# Shaping a nanobody against an Fe-S cluster protector protein

How does a binder cover greasy side chains when charges of both signs lie among them? That is the problem posed by this site on the Fe-S cluster protector protein from a Chloroflexota bacterium. Its helices mix aliphatic and aromatic residues with glutamates and arginine, and burying a charge without a partner costs energy.

All structures and binding outcomes here are computed predictions, and none is a laboratory measurement.

The target sequence: MGGGVRSEGPAVSVCSPAASDMSSIVCVRCGRIAEPMSEPPTGGPLGRQVQASVCPDCWAEWREVSGRVIAHYGLNMGNPDHRHQLRELMKEFLNLASGHQDQAGQ

The starting nanobody: QVQLQESGGGLVQAGGSLRLSCAVSGSTLRNKNMDWYRQAPGKQRELVASLDTGGSTNYADSVKGRFTITRDNAKNTVYLQMNSLKPEDTAVYYCHAHITFRFLPGVEIDYWGQGTQVTVSS

Residues are numbered sequentially along each chain, not by an antibody scheme. Each step alters the incumbent, the best design so far, and is compared with it. All changes are in the binder.

## The CDR loops and the helical face

Binder F103, in CDR3, rests against target Q85, E88 and L89, with a backbone hydrogen bond to E92. What would you expect F103Y to do to binding?

Strengthen it, according to the prediction, and Y103 is carried forward. Tyrosine keeps the same contacts. Its added hydroxyl may suit the polar surroundings of target Q85 and E88, but no new hydrogen bond appears to explain the gain.

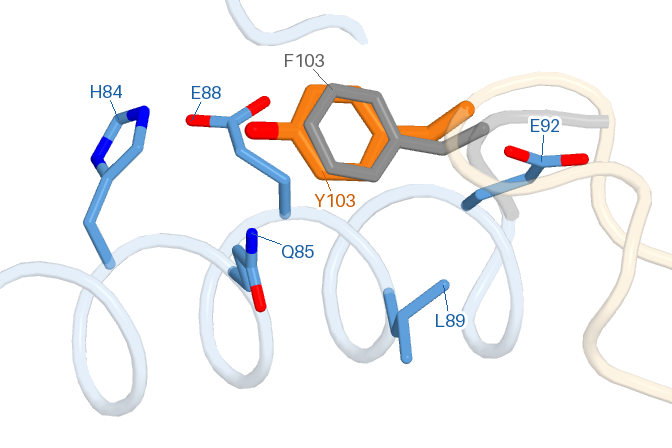
F103Y, with the old side chain in gray, the new one in orange, and target H84, Q85, E88, L89 and E92 in blue. The close-ups each come from a single predicted structure, whose polar contacts are dashed; the discussion ignores those that don't recur across predictions.

Weaker or stronger: the binder with Y103G, which removes the ring lying across target Q85, E88 and L89?

Much weaker, as modelled, so Y103 stays. Glycine retains only the backbone bond to target E92. Nearby contacts rearrange, and binder R102 gains a salt bridge to that glutamate, but this apparently cannot replace the ring's packing.

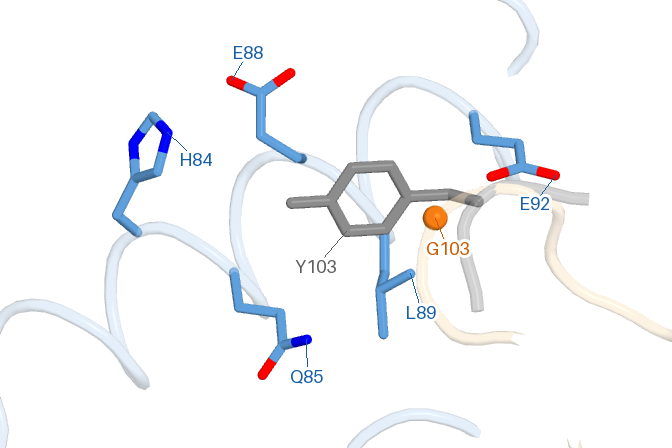
Y103G beside target H84, Q85, E88, L89 and E92.

Up, down, or flat: binding after G26F, at a CDR1 position that only grazes target E61?

Flat, by prediction, and the change is not kept. Phenylalanine makes the same glancing contact, so its bulk probably finds little to cover.

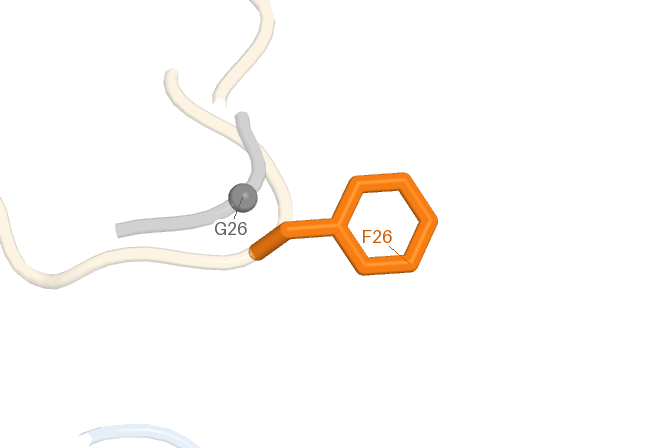
G26F, with no target residue near enough to draw.

In CDR3, F101 lies against target L89, E92 and F93, Y103 against target Q85, E88 and L89, and I109 against target V65 and R68. What might F101E, Y103I and I109A together do to binding?

Probably weaken it greatly. The prediction yields no reliable placement for the binder, and the incumbent stands. A carboxylate facing hydrophobic residues and target E92 is a plausible cause, as is reduced packing at the other positions, but their effects cannot be separated here.

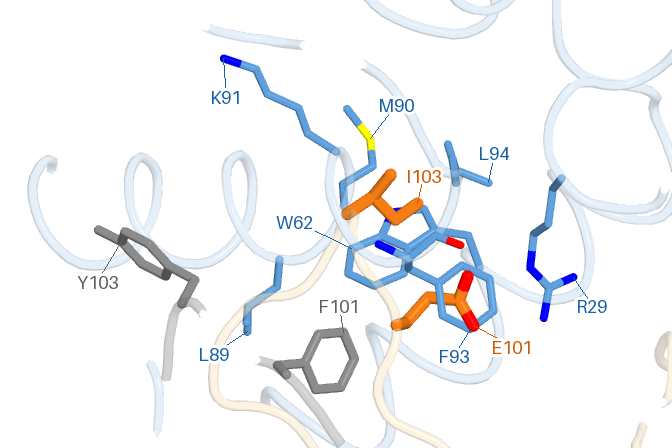
Y103I and F101E, with the variant laid onto the earlier design's pose, near target residues including W62, L89 and F93.

## Around target Y73 and the neighbouring helix

Binder G26 skims target E61, while G106 and E108 in CDR3 make backbone hydrogen bonds to target Y73. Is binding weaker or stronger with G26F, G106S and E108K?

Stronger in the prediction, and all three changes join the incumbent. The bonds to target Y73 persist, and binder F26 only brushes target D57 and E61, so the contacts do not explain the gain. Since G26F alone makes little difference, position 106 or 108 may be responsible, though neither is isolated.

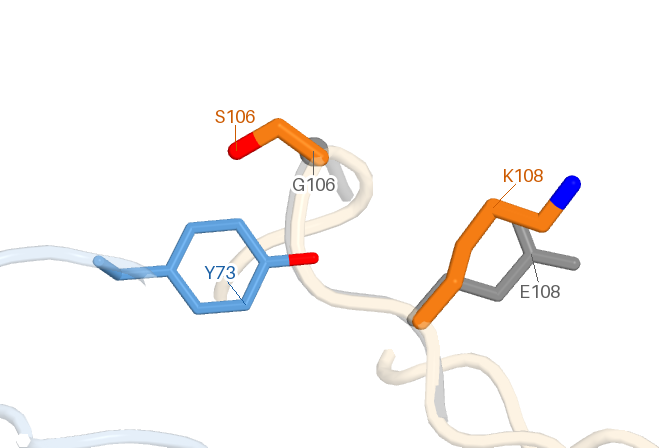
G106S and E108K next to target Y73.

Does binding go up, go down, or stay flat after Y103I alone, which replaces the tyrosine on target Q85, E88 and L89?

Predicted binding goes down, and tyrosine remains. Isoleucine holds on to target E88, L89 and the backbone bond to E92, but misses Q85. Binder V107 also slips off target V69. A short, branched side chain seems to cover this helix less well than a ring.

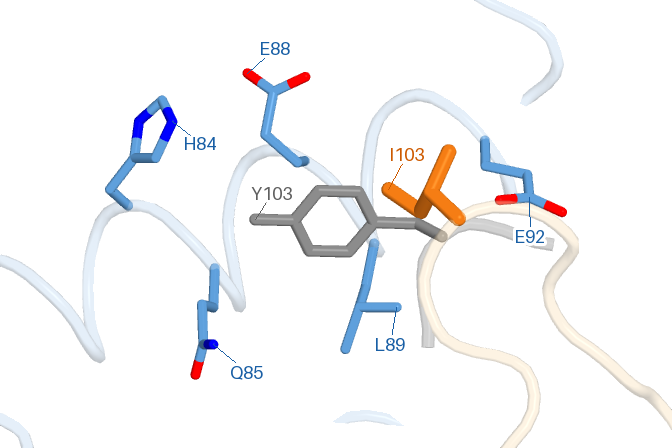
Y103I with target H84, Q85, E88, L89 and E92.

Binder S106 bonds to target Y73 through its backbone. What effect, if any, would you expect from S106E?

Probably none: computed binding is about the same, and S106 stays. Glutamate makes the same bond, which suggests that the main chain does the work here.

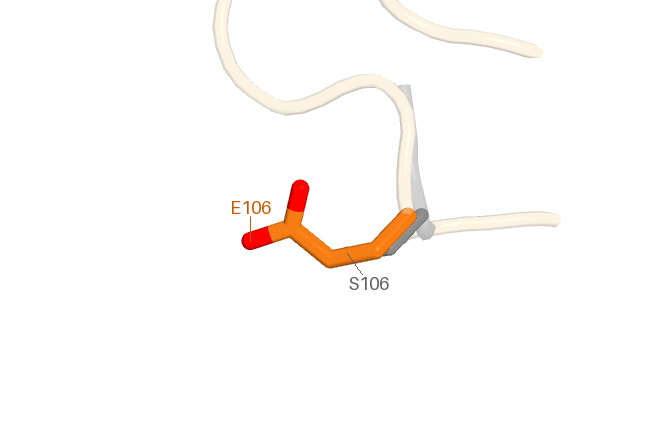
S106E, with no target residue within drawing distance.

Binder T28, in CDR1, sits on target R29 and C30. In CDR3, V107 meets target V69 and Y73, and the backbone of binder K108 bonds to that tyrosine. Weaker or stronger with T28F, V107S and K108R?

Weaker, by prediction, so none is kept. The binder shifts, and its F28 now lies against target E61 and F93. Binder S107 and R108 both bond to target Y73, but the serine does not reach V69, and binder K32 loses its salt bridge to target E61 along with its closeness to R29. The new ring may displace CDR1, or the serine may give up useful hydrophobic contact; this step cannot distinguish the two.

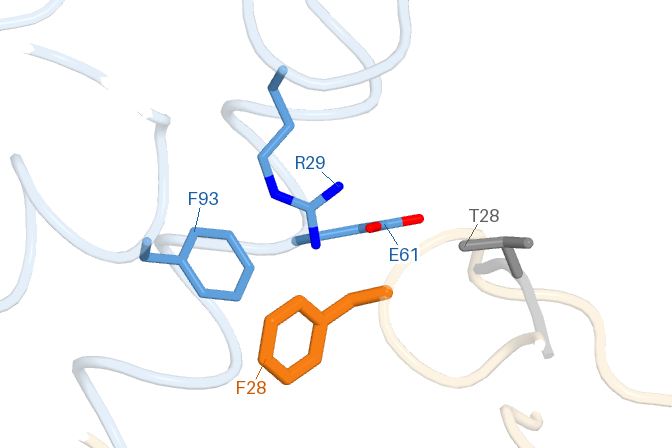
T28F near target R29, E61 and F93, with the old binder laid onto the new pose.

## The surface around target L89 and F93

Up, down, or flat: binding after F101V, where the CDR3 phenylalanine presses on target L89, E92 and F93?

Sharply down in the computation, and F101 stays. The variant has no trustworthy pose from which to read contacts. Valine is hydrophobic too, so the size or shape of the ring is probably what is missed.

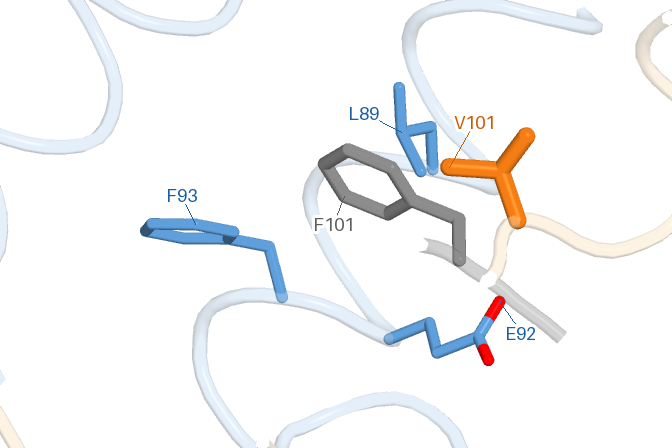
F101V with target L89, E92 and F93.

What would you expect from Y103M, which puts a flexible chain where tyrosine covers target Q85, E88 and L89?

Binding is predicted to weaken, and the incumbent holds. Methionine keeps the backbone bond to target E92 but packs only against E88. Although binder F101 gains contact with target W62, a flexible chain seems a poor substitute for a broad, rigid face.

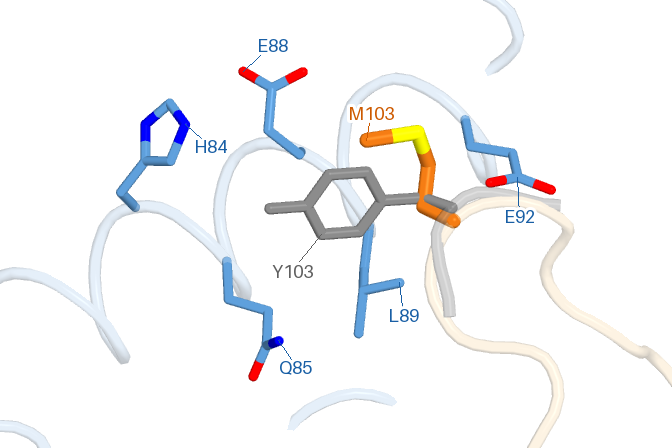
Y103M alongside target H84, Q85, E88, L89 and E92.

Binder F26 brushes target D57 and E61, binder F101 contacts target L89, E92 and F93, and binder R102 both leans on E92 and bonds to it through the backbone. Weaker or stronger with F26M, F101L and R102G?

Far weaker, as computed, and the set is dropped. Binder M26 remains peripheral, L101 misses target L89, and G102 keeps only its backbone bond. Binder Y103 also loses its packing. The smaller leucine and the flexible glycine may together unsettle the loop, but no single change can be blamed.

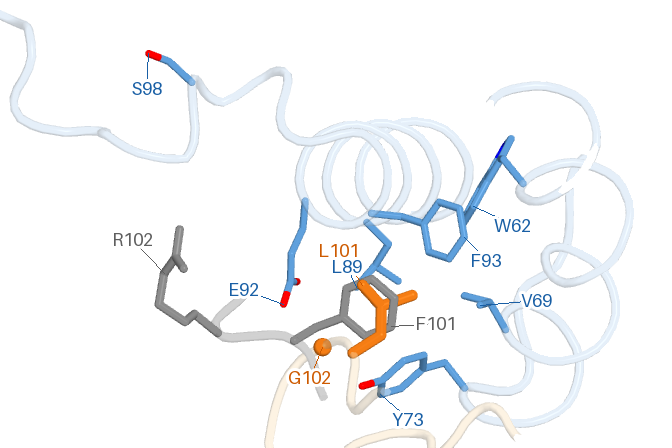
F101L and R102G among target residues including W62, L89, E92 and F93.

Binder Y103 lays its ring on target Q85, E88 and L89 and bonds to E92 through its backbone. Is binding up, down, or flat after Y103P?

Far down, the prediction says, so Y103 remains. Proline touches target E88 and L89 but loses Q85 and the bond to E92, probably because it has no backbone NH to donate. New contacts between binder R30 and target C30 do not make up the loss.

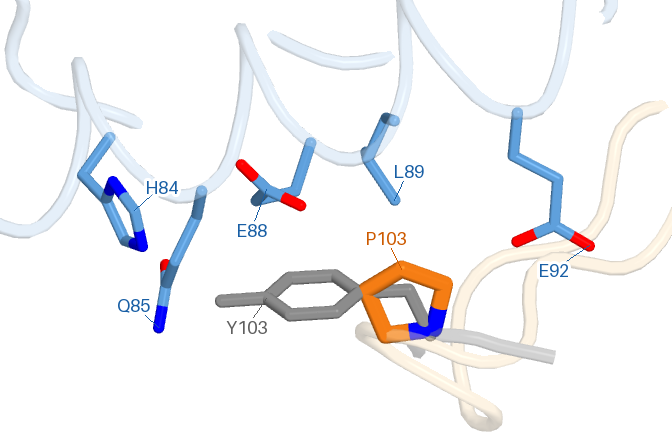
Y103P near target H84, Q85, E88, L89 and E92.

What, if anything, would you expect F101L alone to do, given that the phenylalanine rests on target L89, E92 and F93?

It greatly weakens predicted binding, and F101 is retained. Leucine touches the same residues, while binder I109 loses contact with target R68. That hardly explains so large a drop. As with valine, an aliphatic side chain may fail to fill the space as a flat ring does.

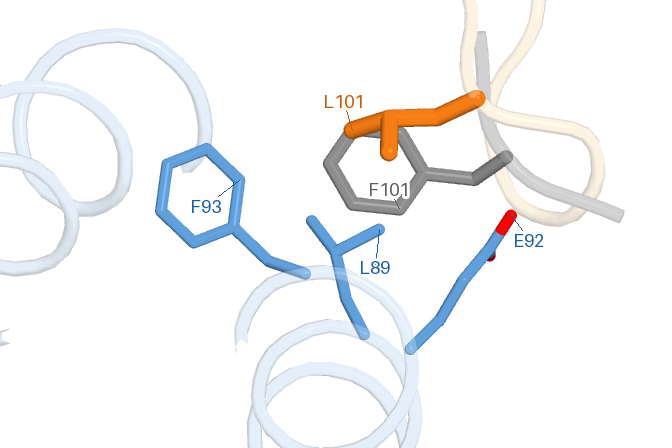
F101L beside target L89, E92 and F93.

## Around target E61 and R29

Weaker or stronger: the binder with I99T, at a CDR3 position in light contact with target E61 and F93?

Neither, as modelled, and I99 stays. Threonine makes no lasting contact with the target, which suggests that isoleucine contributes little in this incumbent.

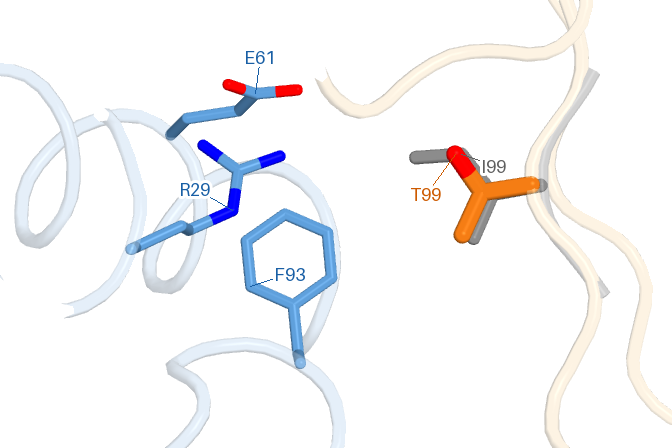
I99T with target R29, E61 and F93.

Up, down, or flat: binding after F26G, which removes the ring skimming target D57 and E61?

Computed binding is flat, and the incumbent keeps F26. Glycine still grazes target E61. This supports the inference that the earlier gain comes from G106S, E108K or both.

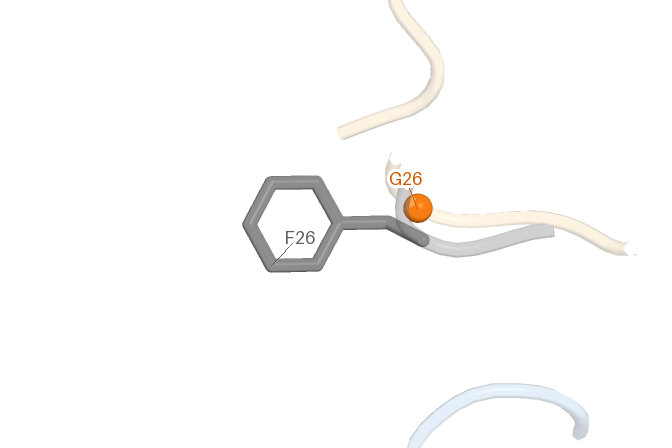
F26G, with no target residue close enough to show.

Binder F26 lies at the fringe of target D57 and E61, binder T100 just reaches target E92, and binder K108 has its backbone bond to target Y73. What would you expect of F26Y, T100K and K108V?

Probably nothing: predicted binding is about level, and the set is not adopted. Binder Y26 and K100 stay marginal, and V108 has no stable target contact. Lysine at 108 therefore seems dispensable, although the changes could offset one another.

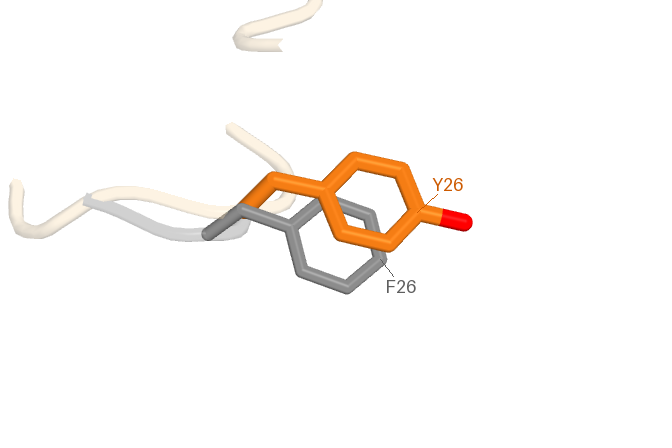
F26Y, with no target residue near enough to appear.

Binder K32, in CDR1, forms a salt bridge with target E61 and sits close to the positive charge of target R29. Weaker or stronger with K32I?

Stronger, by prediction, and I32 enters the incumbent. Isoleucine only brushes target R29, so both the salt bridge and the repulsion are gone. Binder F26 settles onto target E61, and binder S27 gains packing with target C30 and a backbone bond to target R32. Meanwhile binder V2, F101 and I109 lose their packing with target E61, F93 and V65, respectively. Relief of the repulsion plausibly lets CDR1 fit more closely, outweighing these losses.

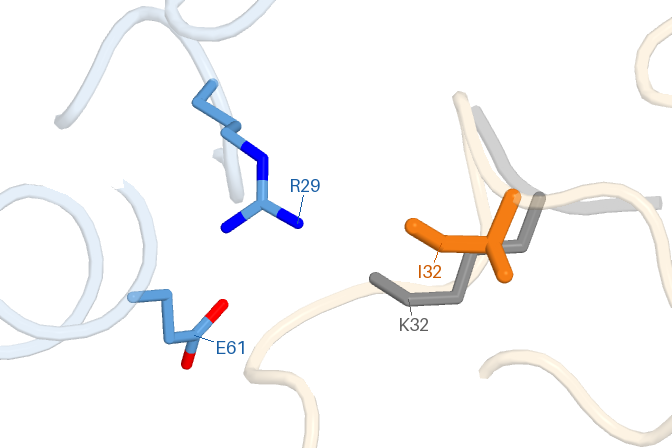
K32I with target R29 and E61.

## The whole interface

The best design carries G26F, K32I, F103Y, G106S and E108K. It is predicted to bind far better than the starting nanobody, and its interface is modelled with confidence.

Its sequence: QVQLQESGGGLVQAGGSLRLSCAVSFSTLRNINMDWYRQAPGKQRELVASLDTGGSTNYADSVKGRFTITRDNAKNTVYLQMNSLKPEDTAVYYCHAHITFRYLPSVKIDYWGQGTQVTVSS

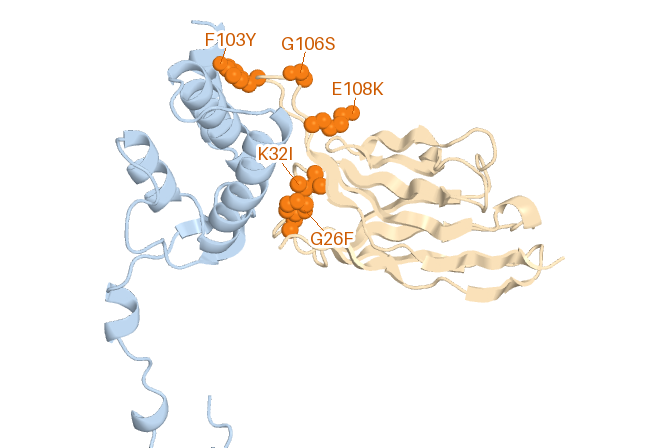
The final complex, with the target in pale blue, the binder in pale orange, and side chains that differ from the start as orange spheres.

What does this target want from a binder?

Above all, the predictions favor aromatic rings at CDR3 positions 101 and 103. Phenylalanine at 101, which ends up against target W62, L89 and E92, does far better than leucine or valine. At 103, tyrosine is the best residue tried, spanning target Q85, E88 and L89 while its backbone bonds to E92.

Binder V107 and I109 add hydrophobic contact around target V69, though neither is tested alone. Binder S106 and K108 hold target Y73 through the main chain, and their side chains appear more tolerant of change, as do those at 26 and 99. At CDR1 position 32, the predictions prefer uncharged isoleucine to lysine, even at the price of a salt bridge.

They favor avoiding that positive charge beside target R29, smaller aliphatic replacements for either ring, and especially glycine or proline at 103.